# Substitutions in a minibinder against a bacterial aldolase

The target was the bifunctional 2-keto-4-hydroxyglutarate aldolase/2-keto-3-deoxy-6-phosphogluconate aldolase from the Terrabacteria group. The site comprised its N-terminal helix, a serine-rich loop and parts of the neighbouring helices, with a few hydrophobic side chains set among polar and charged ones.

Target sequence: MIKNTVCRKIKECGIVAVIRAQNEASALKIADACYQGGIDAIEITFTVSGAAQVIRRLSELYSNSSMIIGAGSVIDVPTAHEAIDAGATFVVGPGFDPDVQHYCKEQKIPYIPGCFTVTEMMQAMKSGVEIIKLFPGSLAGPDYVKAVRGPLPTIQLMPTGGVSLDNLQAWFDSGVIAVGVGGEITAPAKTNDYDAVKKRAEVFVSRIKKIRQG

Starting sequence of the 64-residue minibinder: MSREAQDRLIRLFNRIMRERRARRRAIYEEAKRNGTEGSPGFRRKMRAYDRFVEETDRIIDRAA

A model of the two together, with the target as the first chain:
Amino acid sequence: MIKNTVCRKIKECGIVAVIRAQNEASALKIADACYQGGIDAIEITFTVSGAAQVIRRLSELYSNSSMIIGAGSVIDVPTAHEAIDAGATFVVGPGFDPDVQHYCKEQKIPYIPGCFTVTEMMQAMKSGVEIIKLFPGSLAGPDYVKAVRGPLPTIQLMPTGGVSLDNLQAWFDSGVIAVGVGGEITAPAKTNDYDAVKKRAEVFVSRIKKIRQG
Amino acid sequence: MSREAQDRLIRLFNRIMRERRARRRAIYEEAKRNGTEGSPGFRRKMRAYDRFVEETDRIIDRAA
Repeated sequence: MIKNTVCRKIKECGIVAVIRAQNEASALKIADACYQGGIDAIEITFTVSGAAQVIRRLSELYSNSSMIIGAGSVIDVPTAHEAIDAGATFVVGPGFDPDVQHYCKEQKIPYIPGCFTVTEMMQAMKSGVEIIKLFPGSLAGPDYVKAVRGPLPTIQLMPTGGVSLDNLQAWFDSGVIAVGVGGEITAPAKTNDYDAVKKRAEVFVSRIKKIRQG
Repeated sequence: MSREAQDRLIRLFNRIMRERRARRRAIYEEAKRNGTEGSPGFRRKMRAYDRFVEETDRIIDRAA
């Protein structure tokens, strides 16, 4: 039930902002800009030291809000443990690791593994994974999603990598349940332009709403 | 479920998860300070924590 609530929120939002920040202060400002722009789901990547502290701070700051905060680039159980202990309510990996899935199931926290091939997707689904990150999305494309959904019509895919305003319609037309977006939203933070981050978030959210209305 | 109802459920979920973390942390830190990890007292507190998790799961389920 709790795992389904988070997955339902991701599907309702339609977007997860992927935040790769060099330090805590920048990560907090990016997250706030995304939230103010209407993105209620964010993923803090473990490719930078201090990711757990960022998650801890964000989980405290947003504990009375509808924001959900996840961990990205999680490749093993110790990292999943660290992320969940810090307050992550979903865990994202670049690949599928059955040990991470087992751990996340025990913690009642959804695991969103990266998969590219149908065999990987089938293995993840068999293990109880609900949402699968299609990664790298830039190599797959929307037509690949259409092809995979033929034999796997109930698969719930979230492409990450190469998602932009230009291809957003095609992604959703292919049947994805959400998209992961990084630099297309967060890049202005490199020059401390967090207002631009907020505005980009607003555009993505507005576009997804229009796409889903038909 | 409406967008508003889903947001209320997520806010409830976030508050409960924060409380779970705080309670678990307090138990482990006390045990670490006292050298009592795994003791009967520590196990009693962890069982009480497990009951709190179960009760708050039911609260979330009823709200959904």

All structures here were modelled, and every verdict on binding was predicted from them rather than measured.

In the starting model, the binder's first helix supplied most of the interface. Its I10 and F13 lay against the target's N-terminal helix, while its N14 hydrogen-bonded to the backbone of target S65 and M67. From the second helix, binder D57 formed a salt bridge with target K108. Each candidate was made by substitution in the parent sequence, meaning the best binder up to that point.

## Candidate 1: R3→H and D57→L

With R3→H and D57→L, the binder was predicted to bind much more weakly. Its R3 had paired with target D40, and its D57 with target K108. A mostly neutral histidine and a nonpolar leucine would be poor replacements in those salt bridges, but the candidate could not be placed reliably on the target, and neither substitution could be blamed alone.

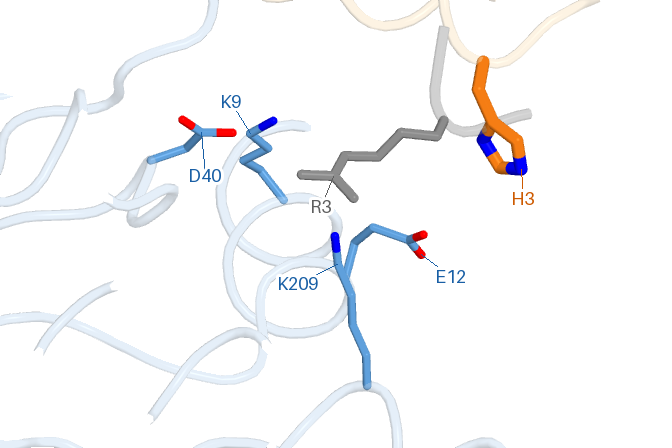
Binder R3→H, overlaid on the parent's pose, with the old side chain in gray, the new one in orange and target K9, E12, D40 and K209 in blue. In every panel, a dashed line is a polar contact in that particular model; the description keeps to bonds found in a majority of the models.

## Candidate 2: R3→K and D61→E

R3→K and D61→E greatly increased predicted affinity, and this candidate became the parent sequence. Binder K3 kept the salt bridge to target D40 and stayed near target K9, but lacked the arginine's close approach to target K209. Binder E61 rested on target M1 as the aspartate had, and binder F13 gained contact with target T5. Less repulsion between positive charges may have helped, although these small differences did not fully explain so large a gain.

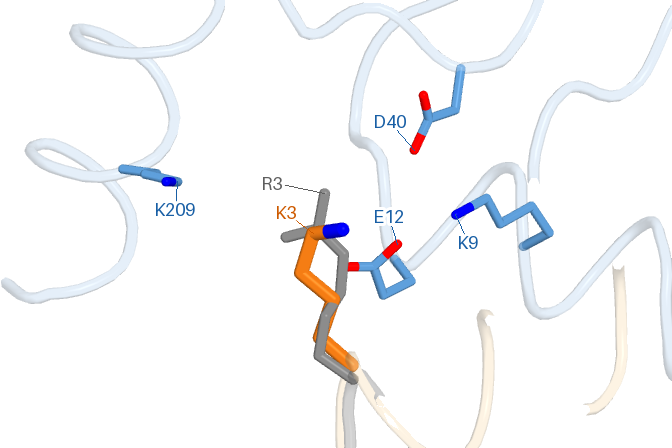
Binder R3→K with target K9, E12, D40 and K209.

## Candidate 3: D57→E

D57→E made the modelled interaction far weaker. Binder D57 had been paired with target K108, and the variant yielded no dependable bound structure. Glutamate keeps the charge and adds just one methylene, so the position appeared to be sensitive to the reach and geometry of its carboxylate.

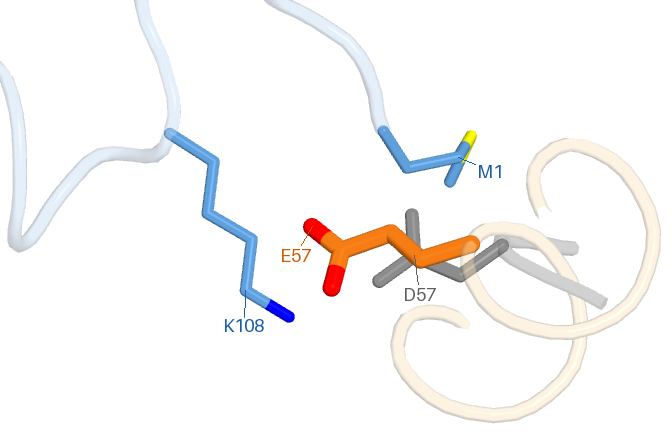
Binder D57→E, overlaid on the parent's pose, with target M1 and K108.

## Candidate 4: F13→V

F13→V was predicted to improve binding and was carried forward. The phenylalanine on the first helix had covered target I2, T5, V6 and T89, whereas valine reached only I2. Binder K3 also lost its salt bridge to target D40, and binder R15 its contact with target N64. These losses did not explain the improvement; possibly the aromatic ring had been an awkward fit despite touching more of the surface.

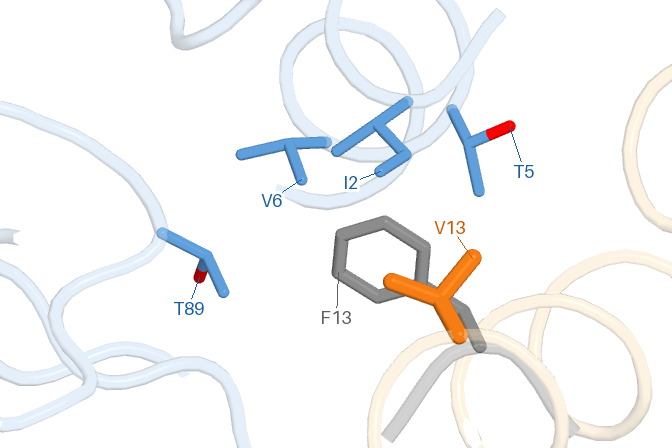
Binder F13→V with target I2, T5, V6 and T89.

## Candidate 5: R25→P

Predicted affinity decreased with R25→P. Binder R25 had sat near the like-charged target R56, while proline made no persistent contact, and the salt bridge between neighbouring binder R24 and target D85 disappeared. Proline lacks the amide hydrogen needed for helical hydrogen bonding, so disturbance of the first helix may have outweighed any relief of repulsion.

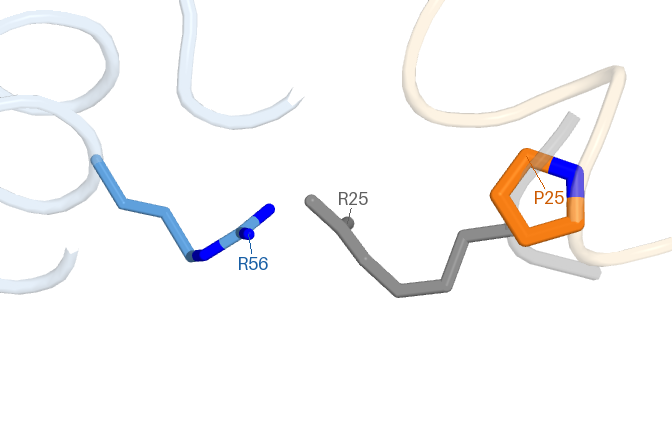
Binder R25→P with target R56.

## Candidate 6: D57→E

On the parent sequence carrying V13, D57→E was far inferior by the score. As before, a complex with binder D57 bridged to target K108 gave way to one that could not be modelled with confidence. The preference for the shorter acid thus held with either phenylalanine or valine at binder position 13.

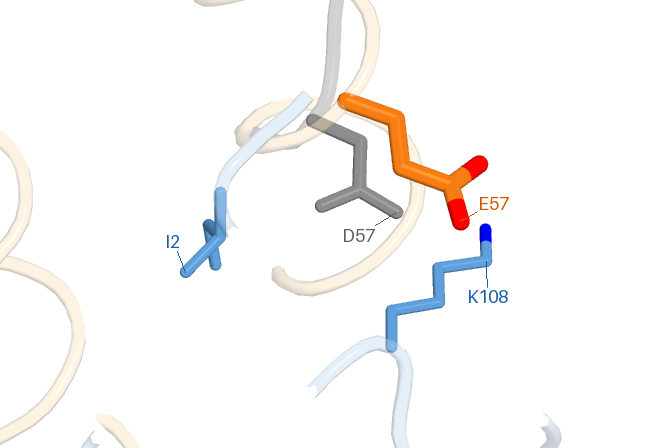
Binder D57→E, overlaid on the parent's pose, with target I2 and K108.

## Candidate 7: R24→Y

R24→Y was predicted to impair binding severely. The arginine had reached from the first helix to target D85, a charge pairing that neutral tyrosine cannot reproduce. Losing it was a plausible cause, though the variant's placement was too uncertain to show what the ring did instead.

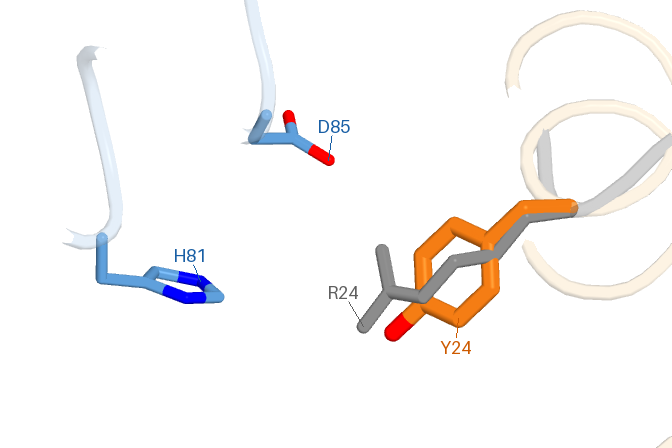
Binder R24→Y, overlaid on the parent's pose, with target H81 and D85.

## Candidate 8: R20→Y and D57→E

Combining R20→Y with D57→E sharply lowered predicted affinity. In the parent, binder R20 had only grazed target I2, while binder D57 held target K108. No trustworthy arrangement emerged for the variant. Because D57→E had done the same by itself, this result said little about the tyrosine.

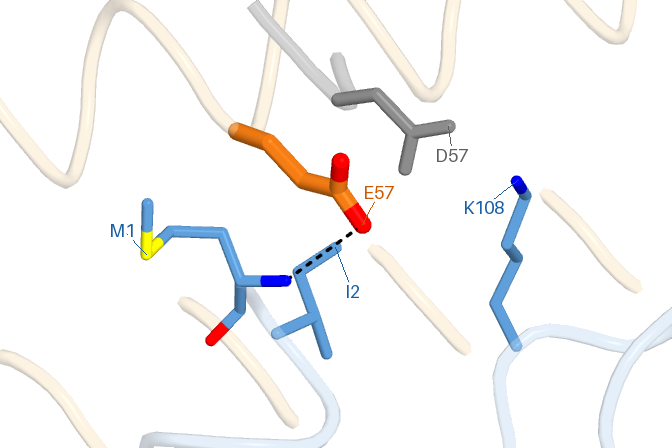
Binder D57→E with target M1, I2 and K108.

## Candidate 9: R11→P and R20→Y

The modelled interaction became much weaker with R11→P and R20→Y. Both new residues kept the old contacts: binder P11 lay on target N64 and S65, and binder Y20 brushed target I2.

The differences were elsewhere. Binder N14 traded its hydrogen bond to the backbone of target S65 for one to the backbone of S63, against which it no longer packed. Contact with target T5 passed from binder I10 to V13, and binder K3 regained its bridge to target D40. This pattern suggested that the first helix had shifted, as it might around a proline.

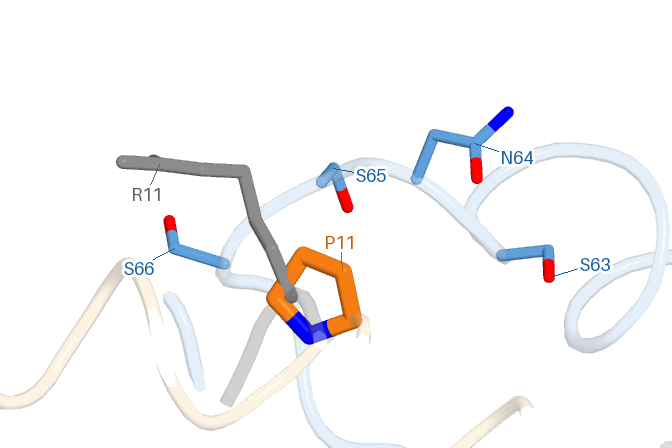
Binder R11→P with target S63, N64, S65 and S66.

## Candidate 10: I10→E and N14→T

The candidate bearing I10→E and N14→T was predicted to bind far more weakly. Binder I10 had nestled among target T5, K9, S66 and I68, and binder N14 had hydrogen-bonded to the backbone of the target loop. Without a reliable model of the variant, the explanation rested on chemistry: partly burying a carboxylate is costly, and threonine may be too short to replace the asparagine amide.

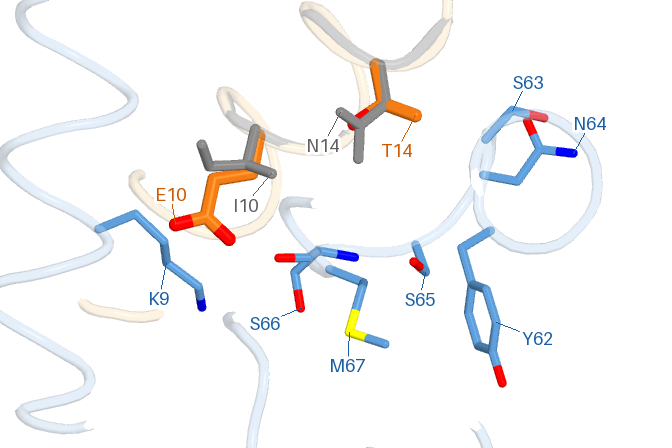
Binder I10→E and N14→T, overlaid on the parent's pose, with target K9 and Y62 through M67.

## Candidate 11: R25→V and E61→W

R25→V with E61→W was inferior by the score. Valine made no lasting contact with the target, and tryptophan simply lay on target M1 as glutamate had. Although the charge at binder position 25 was gone, binder R21 left target G87 and came near target R56, so one repulsion seemed to replace another. Valine, like proline, is also less suited to a helix than arginine, but a cost from the tryptophan could not be excluded.

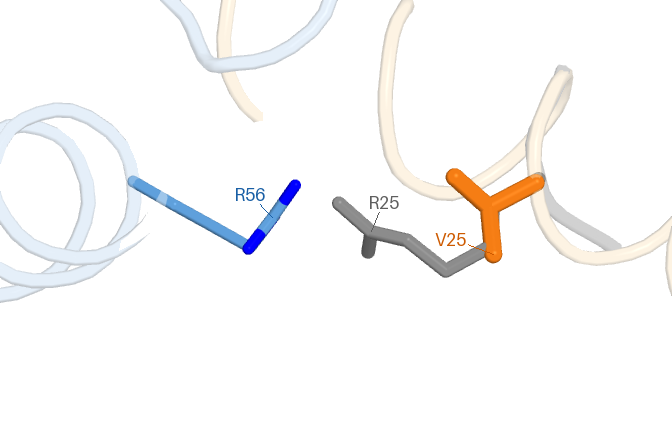
Binder R25→V with target R56.

## Candidate 12: D57→E and A64→V

D57→E and A64→V caused a large decrease in predicted affinity. Here the glutamate could be examined in a bound model: it still touched target K108 but formed no salt bridge, instead leaning on target I2 and hydrogen-bonding to its backbone. Binder V64, at the C-terminus, just skimmed target R8, where alanine had made no regular contact. Among other shifts, binder R24 lost its bridge to target D85. The model supported the inference that a longer acid at binder position 57 was poorly placed to pair with the lysine.

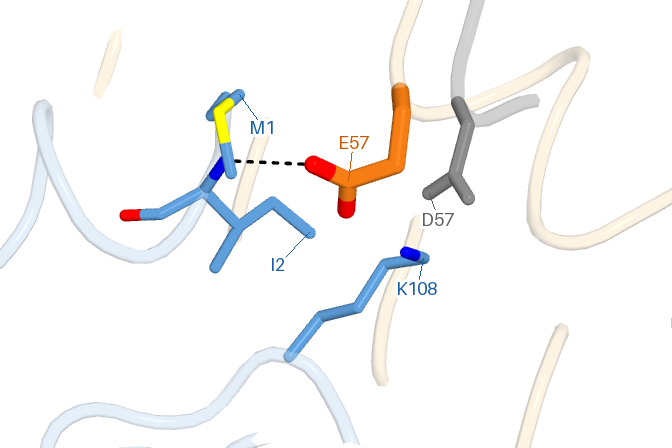
Binder D57→E with target M1, I2 and K108.

## Candidate 13: I10→Q and N14→D

I10→Q and N14→D were predicted to impair binding greatly, and no convincing complex was obtained. Glutamine put a polar group where isoleucine had packed near target I68. Aspartate resembles asparagine in shape, but its charged side chain cannot donate hydrogen bonds, which the contacts with the backbone of target S65 and M67 may have required. Either substitution could have been responsible.

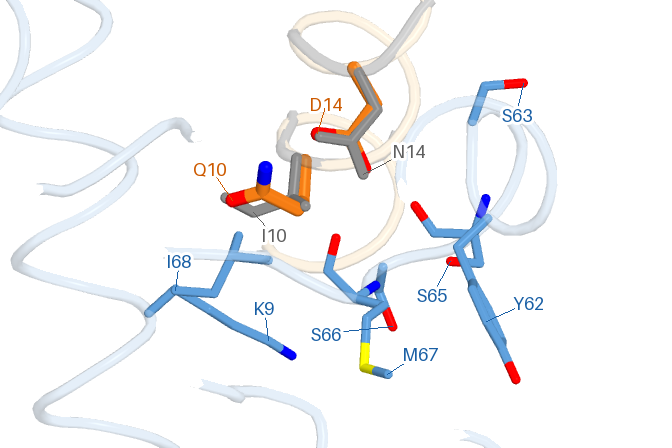
Binder I10→Q and N14→D, overlaid on the parent's pose, with target K9, Y62, S63 and S65 through I68.

## Candidate 14: N14→Y and R18→L

With N14→Y and R18→L, predicted affinity fell steeply. Both original residues had touched target S63, with binder R18 hydrogen-bonding to it and binder N14 to the loop backbone just beyond. The variant's position on the target remained unresolved. A leucine side chain cannot hydrogen-bond and tyrosine is much bulkier than asparagine, so the pair probably disrupted this polar patch.

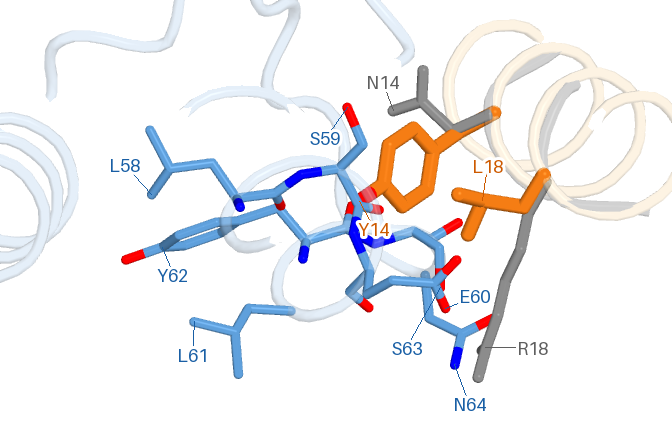
Binder N14→Y and R18→L, overlaid on the parent's pose, with target L58 through N64.

## Candidate 15: Q6→L and I10→M

The candidate with Q6→L and I10→M was predicted to bind more tightly and became the parent sequence. In the preceding parent, binder Q6 had touched only target E12; leucine spread across target R8, K9 and E12, whose aliphatic stems can offer a nonpolar surface. Binder M10 retained the contacts with target K9, S66 and I68 but exchanged T5 for the more hydrophobic V6. Binder R11 also gained contact with target S66. Better nonpolar packing along the target's N-terminal helix was a likely reason, with the share of each substitution unknown.

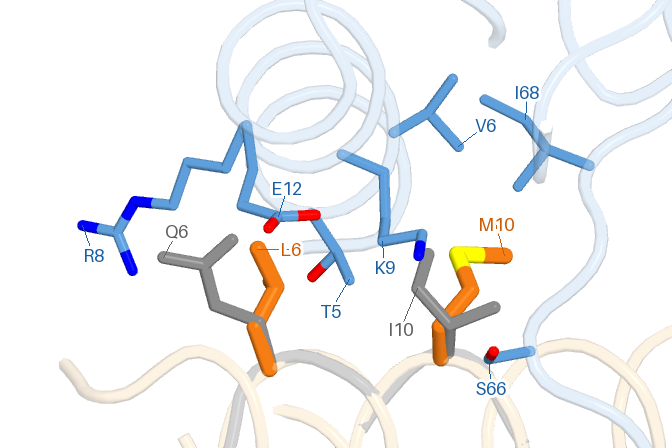
Binder I10→M and Q6→L with target T5, V6, R8, K9, E12, S66 and I68.

## Candidate 16: M10→I and R20→Y

M10→I together with R20→Y weakened the modelled interaction greatly. The restored isoleucine contacted target T5 instead of V6, and binder Y20 settled on target I2, which the arginine had scarcely reached. Binder R21 gained contact with target D85, but binder R11 and R18 lost their packing on target S66 and S63, respectively. This was consistent with methionine fitting better, although the tyrosine confounded the comparison.

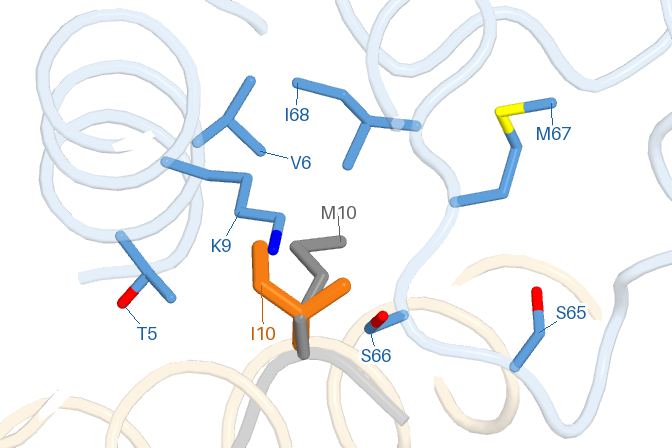
Binder M10→I with target T5, V6, K9 and S65 through I68.

## Candidate 17: M17→Y and R20→Y

M17→Y and R20→Y gave a candidate that was far inferior by the score. Binder M17 had rested on target I2, and the tyrosine replacing it extended to target T89 and I109 as well, while binder Y20 found no stable partner. Meanwhile, binder R24 and D57 lost their salt bridges to target D85 and K108. The added bulk may have gained local packing at the expense of those charge pairs.

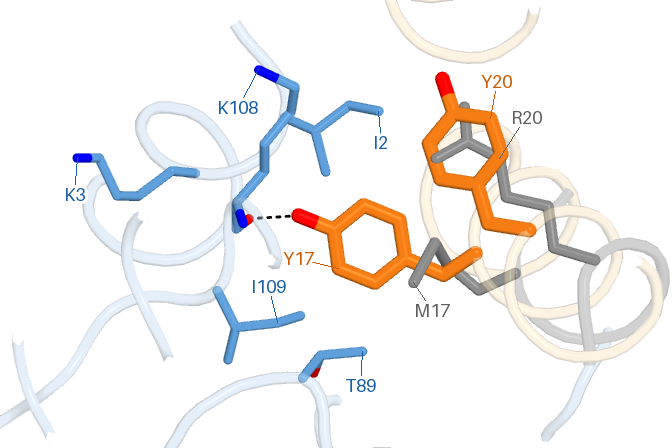
Binder M17→Y and R20→Y with target I2, K3, T89, K108 and I109.

## Candidate 18: R11→P

On its own, R11→P was predicted to make binding much weaker. Proline kept the contacts with target N64 and S65 but not S66. Nearby, binder L9 and M10 lost their contacts with target T5 and V6, and binder D7 no longer lay near the like-charged target E12. As in candidate 9, the effects spread beyond the substituted residue, suggesting a distorted helix, and this time no second substitution was involved.

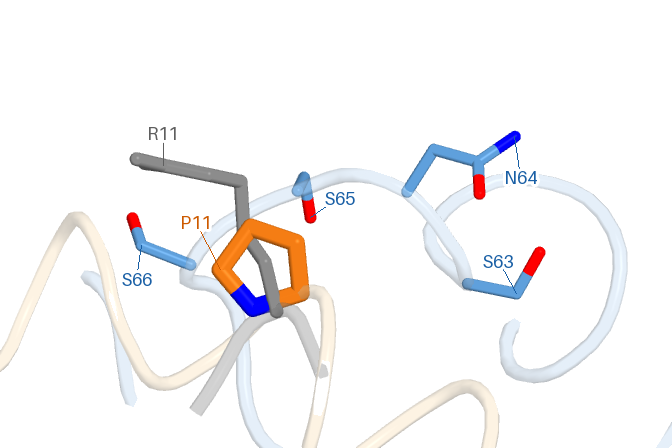
Binder R11→P with target S63, N64, S65 and S66.

## The final design: R3→K, Q6→L, I10→M, F13→V and D61→E

Candidate 15 was the best overall, combining its own substitutions with those of candidates 2 and 4. It was predicted to bind far more tightly than the starting design, and its interface was modelled with confidence.

Final sequence: MSKEALDRLMRLVNRIMRERRARRRAIYEEAKRNGTEGSPGFRRKMRAYDRFVEETDRIIERAA

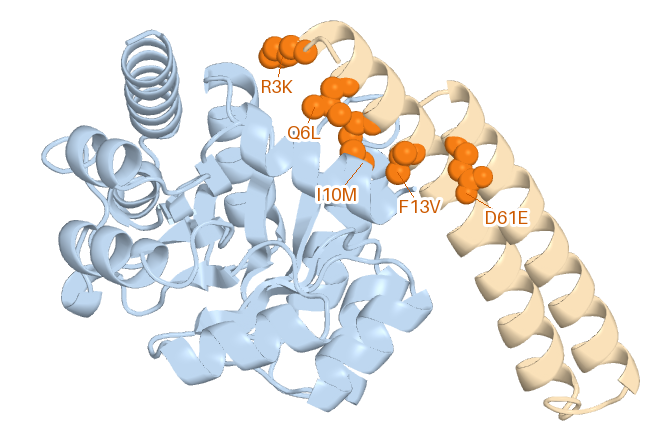
The whole final complex, with the target in pale blue, the binder in pale orange and the side chains that differ from the start as orange spheres.

## What this target wanted from a binder

Against the target's N-terminal helix, the predictions favored nonaromatic hydrophobic side chains. Binder L6 and M10, introduced together, covered the region around target V6, K9 and I68, while binder V13, M17 and I60 gathered around target I2. More contact was not always better, since valine outscored phenylalanine at binder position 13. At the edges, binder K3 and E61 were favored as a pair.

The polar contacts favored the original residues. Binder N14 and R18 hydrogen-bonded to the target's S63 to M67 loop, although they were only ever replaced in double substitutions. Single substitutions supported arginine at binder position 24, opposite target D85, and especially aspartate at 57, opposite target K108, where even glutamate was strongly disfavored.

The predictions argued against proline within the first helix, and against assuming that removal of a like-charge contact, such as that of binder R25, would help. Less conclusively, because these substitutions never came alone, they disfavored polar residues at binder position 10 and tyrosine at positions 14, 17 and 20.